# Fitting an antibody to an acidic, aromatic site on a DUF4240 protein

A site that mixes acidic side chains, exposed backbone and aromatic rings poses a chemical problem: a binder has to cover the greasy parts without stranding polar groups away from water. Here that site belonged to a DUF4240 domain-containing protein from Streptomycetaceae, and the binder was an antibody Fv. All structures and binding effects described here were predicted by computation, and none was measured.

Target sequence: MEDCRPTEPDPDAELLAATLTERLAQSPLSLVIGFAEQLSWALYRLDRKEYGHDLGGDAFLYARAAVVTAGRTEFDSVLQHPSAFTSYAIAPIWAEPLLYTPDQAYKRITEEEWDRDTRYSYESFSNTEGWAD

Starting antibody: VH: DVQLQESGPSLVKPSQTLSLTCSVTGDSKSSLSWSWIRKFPGNRLEYMGYVSKDGKSTYNPSLKSRISITRDTSKNQYYLDLNSVTTEDTATYYCANYNIYYWGQGTLVTVSA VL: DIVLTQSPATLSVTPGNSVSLSCRASQSVGVFLHWYQQKSHESPRLLIKYASFLESGIPSRFRGRGRGTRFRLSINSVETEDFGMYFCQQDFLSPPTFGGGTKLEIK

Computed backbone of the complex, before any changes:
């Protein structure tokens, strides 16, 4: 008999993702594509060794997503001061539903799967300049 | 609905290079990153490394001087080369997707004189 | 590297009974812990991702719990198809690592 305490509640990423998907799906397709481009670009800018250290790829991606979700002021602060990223890296939450909201909106608008081809990859370790040296 | 199939020799001599191929079907584009994992006798699993969709490779530090993982996007094939093998490299080798949710069938490679 | 210690190494159970398998991490992995099943002559199959999220197609009798350093996989009312090896795996820090496994066998 083990004392398995319930984990503390995580942010409701699924509810937020569903809400964002619904708003994007009611938008022109060009705005959905532009959102995906801006999201991927923001994540790419944080894909650097001074932020990522030894984090696993998905842990690093979700930590970066938390910074982007925190808003522009925080994002800009983290870009200027890499030490500000540390608190996001300690216990990243699962954010996969949030990352694919533009893909889900695209599917809802067009009834086709999006073979997303953003200018910048959101995948961890893809920013070659950020991982040089 | 991706399928992975490992292929290559089942027997390799010590000091040689172990070379394996992972063939991927059901992926209409080479948009995914791919990993190699091995399972030793006695059920110990070891993550070996991956190659990203952009061709960048990342390796387990325990192997970094001996390992190469590459891809051929035009063939939907991904490759593992492990140099200077010893009998301790005898294992079942699996390819898998980046986050290692979906695995191939595995291929046993024996390193023996 | 993060060491994952699974216990017990072997668990004998009569079908219909329930079991709980343990995985302990040498340092916190948050929720970045996943569970796999591997039956004889088969590849590992993902059961649970991110500690508690059931993979599509996995029966609801499987449940994962935990956060940080202590994790459990429960199987409610074990069926004959459930016997085999179970592994936990973390991907919080590179490299990803696996536990040594728990063999679930018929009593």
């Amino acid at each position: 008999m083990e004392d398995c305490r319930p984990t503390e509640p995580d942010p409701d990423a699924e509810l937020l993702a569903a809400t964002l998907t619904e708003r994007l799906a009611q938008s022109p397709l060009s705005l959905v594509i532009g959102f995906a481009e801006q999201l991927s670009w923001a994540l790419y800018r944080l894909d650097r060794k001074e932020y990522g250290h030894d984090l696993g790829g998905d842990a690093f991606l979700y930590a970066r997503a938390a910074v982007v979700t925190a808003g522009r002021t925080e994002f800009d602060s983290v870009l200027q001061h890499p030490s500000a990223f540390t608190s996001y890296a300690i216990a990243p939450i699962w954010a996969e539903p949030l990352l694919y909201t533009p893909d889900q909106a695209y599917k809802r608008i067009t009834e086709e799967e999006w073979d997303r081809d953003t200018r910048y990859s959101y995948e961890s370790f893809s920013n070659t300049e950020g991982w040089a040296d | 609905d991706v399928q992975l199939q490992e292929s290559g020799p089942s027997l390799v001599k010590p000091s040689q290079t172990l070379s394996l191929t992972c063939s991927v079907t059901g992926d209409s584009k080479s948009s995914l990153s791919w990993s190699w994992i091995r399972k030793f006798p006695g059920n110990r699993l070891e993550y070996m490394g991956y190659v990203s969709k952009d061709g960048k490779s990342t390796y387990n530090p325990s192997l970094k001087s001996r390992i190469s993982i590459t891809r051929d996007t035009s063939k939907n094939q991904y490759y593992l080369d492990l140099n200077s093998v010893t009998t301790e490299d005898t294992a079942t080798y699996y390819c898998a997707n980046y986050n290692i949710y979906y695995w191939g069938q595995g291929t046993l490679v024996t390193v023996s004189a | 590297d993060i060491v994952l210690t699974q216990s017990p190494a072997t668990l004998s159970v009569t079908p219909g009974n329930s079991v709980s398998l343990s995985c302990r991490a040498s340092q916190s992995v948050g929720v970045f812990l996943h569970w796999y099943q591997q039956k004889s002559h088969e590849s590992p199959r993902l059961l649970i991702k991110y500690a508690s999220f059931l993979e599509s197609g996995i029966p609801s009798r499987f449940r994962g719990r935990g956060r940080g350093t202590r994790f459990r996989l429960s199987i409610n009312s074990v069926e004959t198809e459930d016997f085999g090896m179970y592994f936990c795996q973390q991907d919080f820090l590179s490299p990803p690592t696996f536990g040594g496994g728990t063999k679930l066998e018929i009593k």

Numbering is sequential along each chain, and antibody residues are marked heavy or light. At the start, the light chain lay against target D54 to Y62 and around target P92, while the heavy chain reached target D58, E123 and F125. Each step was compared with the reference, the best design up to that point.

## CDR-L3, CDR-L1 and CDR-H2

Provided heavy K56R and light V31I+L93I were present, the predicted hold on the target stayed about the same. In CDR-H2, heavy R56 packed against target F125 and hydrogen-bonded to its backbone, where lysine had only grazed it. Light I31 remained peripheral, and light I93 in CDR-L3 kept target D54 but lost L55. The pose shifted, and gains may have offset losses. The reference was unchanged.

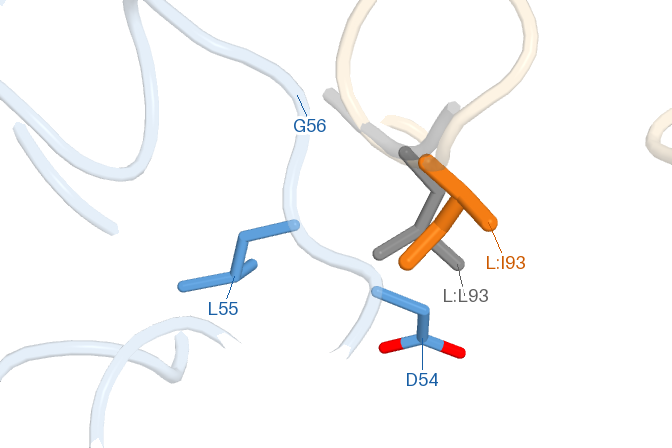
Light L93I beside target D54, L55 and G56, with the old side chain gray, the new one orange and target residues blue. Throughout, dashed lines are the polar contacts of just the one model drawn; some don't hold up in repeat predictions, and the text doesn't count them.

Following heavy Y50F+N99S and light F32P, the target was predicted to be bound far worse than by the reference. No reliable pose emerged. Light F32 in CDR-L1 had covered target D58, A59, Y62 and P92, heavy Y50 had leaned on target F125, and heavy N99 had skimmed target D58. Proline removes the aromatic ring and constrains the backbone, making it a plausible but unproven cause.

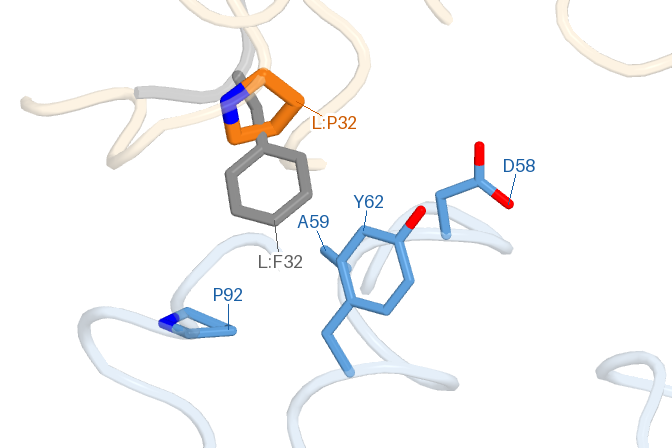
Light F32P, laid onto the earlier design's pose, with target D58, A59, Y62 and P92.

The variant with heavy D54E+K56V and light S94N showed improved predicted binding and became the reference. Heavy V56 settled against target F125, T128 and W131, a largely nonpolar patch that probably suited valine better than charged lysine. The longer heavy E54 packed against target S126, and heavy S52 gained a hydrogen bond to the backbone of target F125. Light N94 kept the backbone pairing with target D54 and added a bond to the backbone of target L55. Any of these could have contributed.

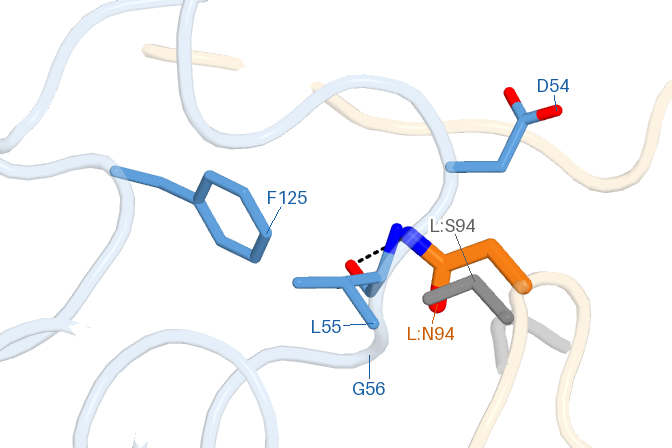
Light S94N with target D54, L55, G56 and F125.

With heavy V56F+N99G and light D91P present, the modelled hold loosened sharply, and the antibody could not be placed with confidence. Phenylalanine may have crowded the patch that heavy V56 had fitted, while glycine and proline may have disturbed CDR-H3 and CDR-L3. Light D91 had sat near the like-charged target D58, but any benefit from removing that charge was hidden.

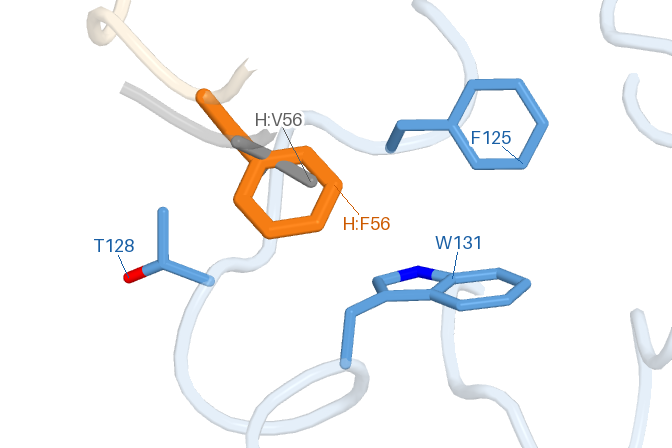
Heavy V56F with target F125, T128 and W131.

After light S52Y+F53W+F92H, the target was expected to be bound less well than by the reference. Light H92 kept the backbone pairing with target G56 and bonded to the backbone of target A89, but gave up phenylalanine's packing against target L55 and A59. That trade may have been costly. In CDR-L2, neither new ring found a lasting contact, and the faint touch of light F53 on target I93 disappeared.

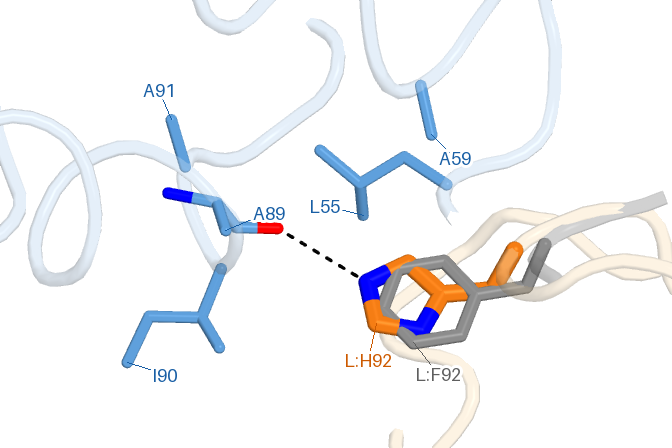
Light F92H with target L55, A59, A89, I90 and A91.

## CDR-H3 and the neighbouring heavy loops

The variant with heavy Y98K and light N94V showed essentially unchanged predicted binding and was not kept. Heavy Y98 in CDR-H3 had rested on target G57 and F125, whereas lysine only brushed target E123 and S124. Light V94 retained the backbone pairing with target D54 and packed against it, but lost the bond to target L55. Heavy S52 also lost its hydrogen bond. The contacts did not explain why these losses cost so little.

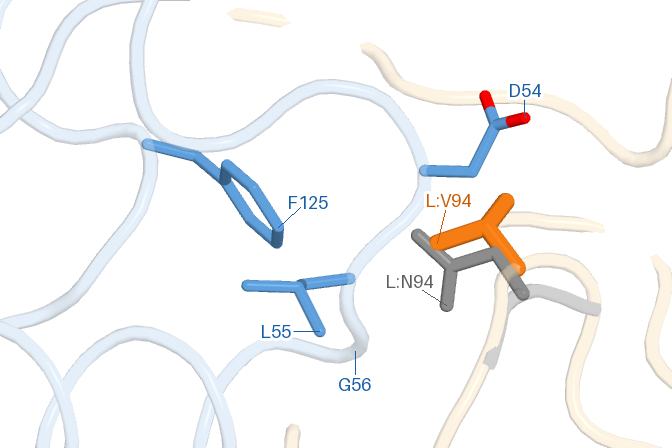
Light N94V with target D54, L55, G56 and F125.

Once heavy E54D+Y98A was in place, the predicted hold loosened. The shorter heavy D54 scarcely reached target S126, and heavy A98 had no stable contact. Heavy S52 lost its backbone partner, and heavy V56 came away from target F125 and T128. Shortening both side chains seemed to unsettle CDR-H2, though their effects could not be separated.

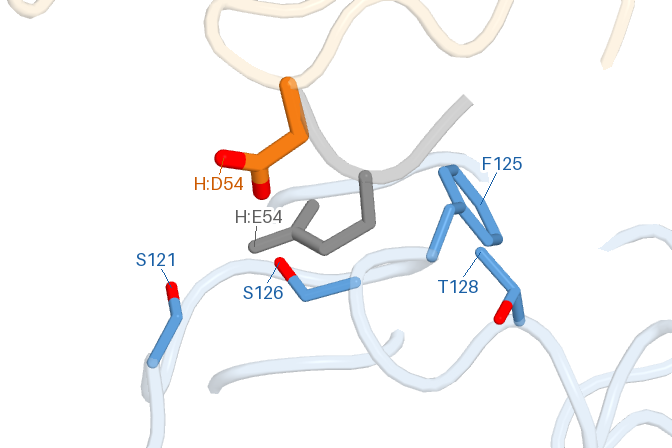
Heavy E54D with target S121, F125, S126 and T128.

Following heavy K29R+K53R+I100L, the target was predicted to be bound about as well as by the reference, which stayed in place. Heavy R29 in CDR-H1 added a salt bridge to the existing contact with target D115. Heavy R53 still only grazed target S121, and heavy position 100 remained out of contact. Salt bridges compete with solvation by water, which may explain the lack of gain.

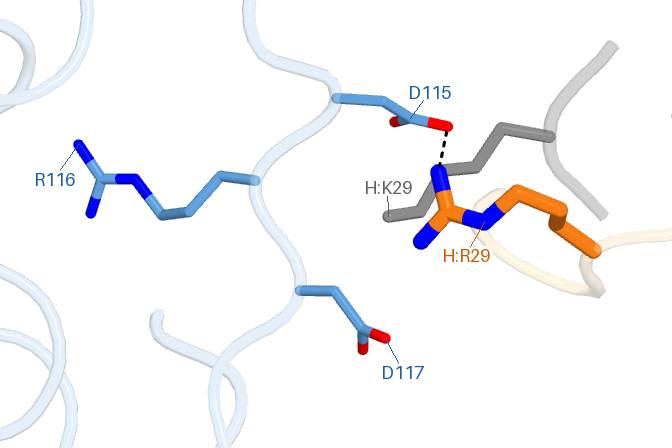
Heavy K29R, with the old binder laid onto the new pose, near target D115, R116 and D117.

## CDR-L1 and the target helix

The variant with heavy Y50W and light F32T+N94G showed greatly reduced predicted binding, with no dependable pose. In the reference, light F32 lay across target D58, A59, Y62 and A91, probably too broad a surface for threonine to cover. Extra bulk beside target F125, or a flexible glycine opposite target D54, could also have hurt.

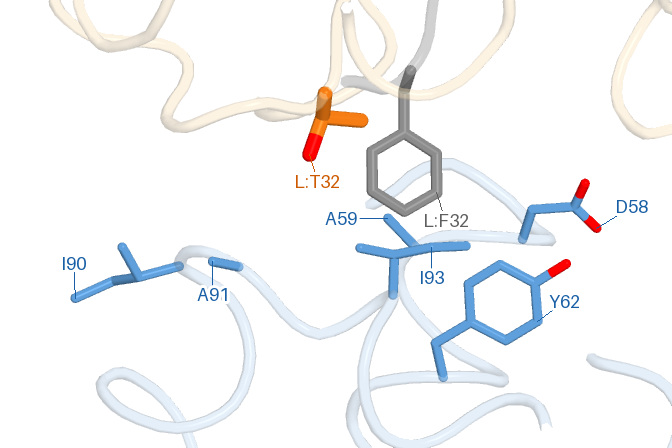
Light F32T with target D58, A59, Y62, I90, A91 and I93.

When heavy Y98G and light F32L were present, the computed hold weakened severely, again leaving no trustworthy pose. Glycine removed the side chain that had met target G57 and F125. Leucine kept light position 32 nonpolar but lacked a flat face for the helix. The ring may therefore have mattered, although the glycine could also account for the loss.

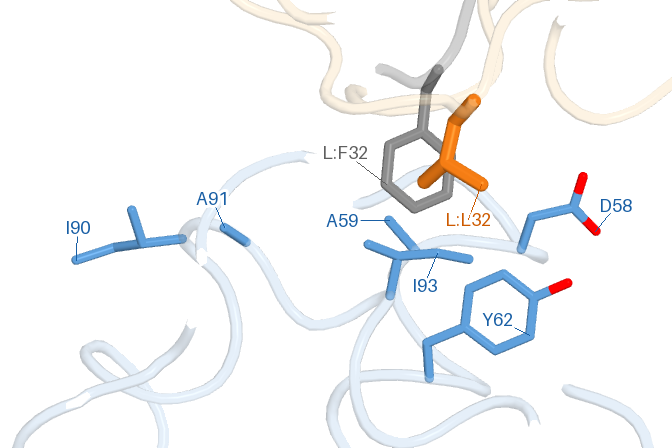
Light F32L with target D58, A59, Y62, I90, A91 and I93.

## Around target F125 and A89

Following heavy T58I and light F92Y, the target was predicted to be bound better, and this design became the reference. Heavy I58 reached target F125 and W131, where threonine had made no lasting contact, extending the nonpolar face of CDR-H2. Light Y92 preserved the packing against target L55 and A59 and the backbone pairing with G56, while bonding to the backbone of target A89. Unlike histidine, tyrosine added that bond without sacrificing packing.

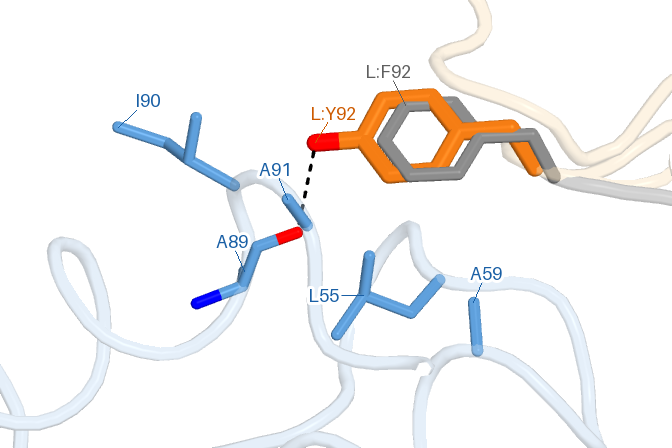
Light F92Y with target L55, A59, A89, I90 and A91.

The heavy Y50W+S52R+V56K variant showed much weaker modelled binding. Heavy W50 and R52 both touched target F125, but the serine's hydrogen bond was gone, and heavy K56 lost valine's contacts with target F125, T128 and W131. The pose moved, and heavy E54 parted from target S126. Together, the larger side chains apparently fitted this loop poorly.

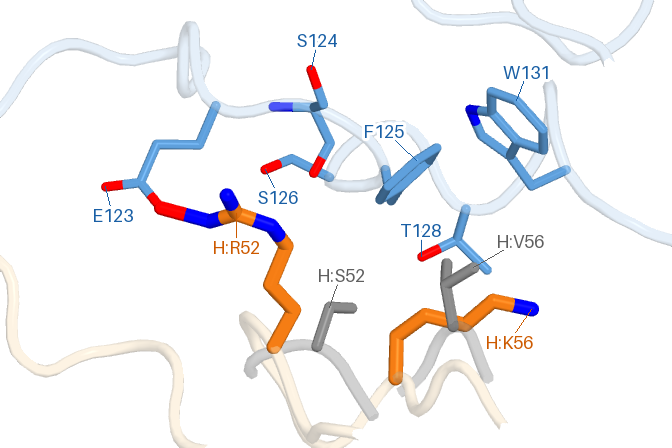
Heavy S52R+V56K with target E123, S124, F125, S126, T128 and W131.

## The interface margins and CDR-L3

Provided heavy L32K+S57T and light P96F were present, the predicted hold tightened, giving a new reference. Neither heavy position had a steady target contact before or after, and light F96 merely came within reach of target G56. Heavy E54 even lost a hydrogen bond to target S126, and light F32 its contact with target D58. The contacts did not explain the gain, though an effect on loop shape was possible.

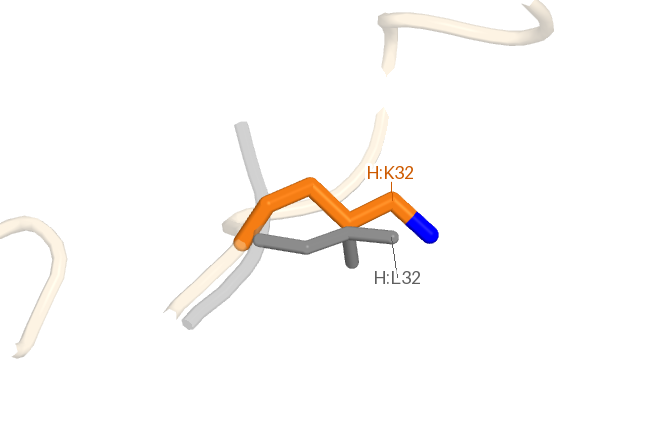
Heavy L32K, with no target residue close enough to be drawn.

After light Y92W+N94Q, the target was expected to be bound about as well as by the reference, so neither mutation was kept. Light W92 lost the bond to target A89 but extended its packing to target P92. Light Q94 preserved asparagine's hydrogen bonds and leaned on target D54, while light F96 settled against target G56. Added packing may have balanced the lost bond.

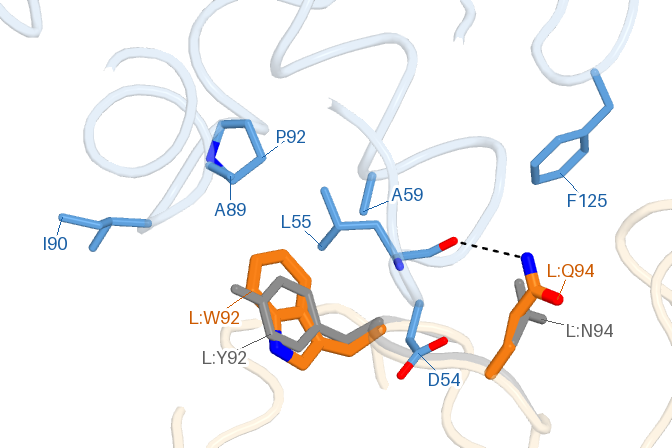
Light Y92W+N94Q with target D54, L55, A59, A89, I90, P92 and F125.

## The whole interface

The best design carried heavy L32K+D54E+K56V+S57T+T58I and light F92Y+S94N+P96F. It was predicted to bind far better than the starting antibody, with a confidently modelled interface.

Final antibody: VH: DVQLQESGPSLVKPSQTLSLTCSVTGDSKSSKSWSWIRKFPGNRLEYMGYVSKEGVTIYNPSLKSRISITRDTSKNQYYLDLNSVTTEDTATYYCANYNIYYWGQGTLVTVSA VL: DIVLTQSPATLSVTPGNSVSLSCRASQSVGVFLHWYQQKSHESPRLLIKYASFLESGIPSRFRGRGRGTRFRLSINSVETEDFGMYFCQQDYLNPFTFGGGTKLEIK

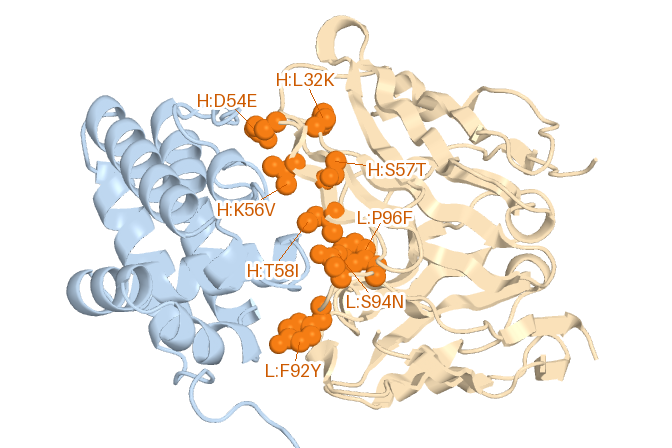
The final complex, with the target pale blue, the binder pale orange and side chains that differ from the start as orange spheres.

On the heavy chain, the predictions favored compact nonpolar side chains, V56 and I58, over the patch formed by target F125 and W131. Heavy Y50 and a small S52 flanked them, and heavy E54 reached target S126. Heavy Y98 ended up hydrogen-bonded to target D58. Lysine was tolerated in its place, but variants with alanine or glycine fared worse.

On the light chain, they favored aromatic F32 and Y50 against the helix bearing target Y62, and a large aromatic at position 92 that covered target L55 and A59. Light position 94 accepted several side chains while its backbone stayed paired with target D54.

The predictions disfavored combinations that removed the light F32 ring, put glycine or proline into contact loops, or crowded CDR-H2. An extra hydrogen bond or salt bridge did not guarantee a gain. Because every step combined mutations, these preferences at single positions remained inferences.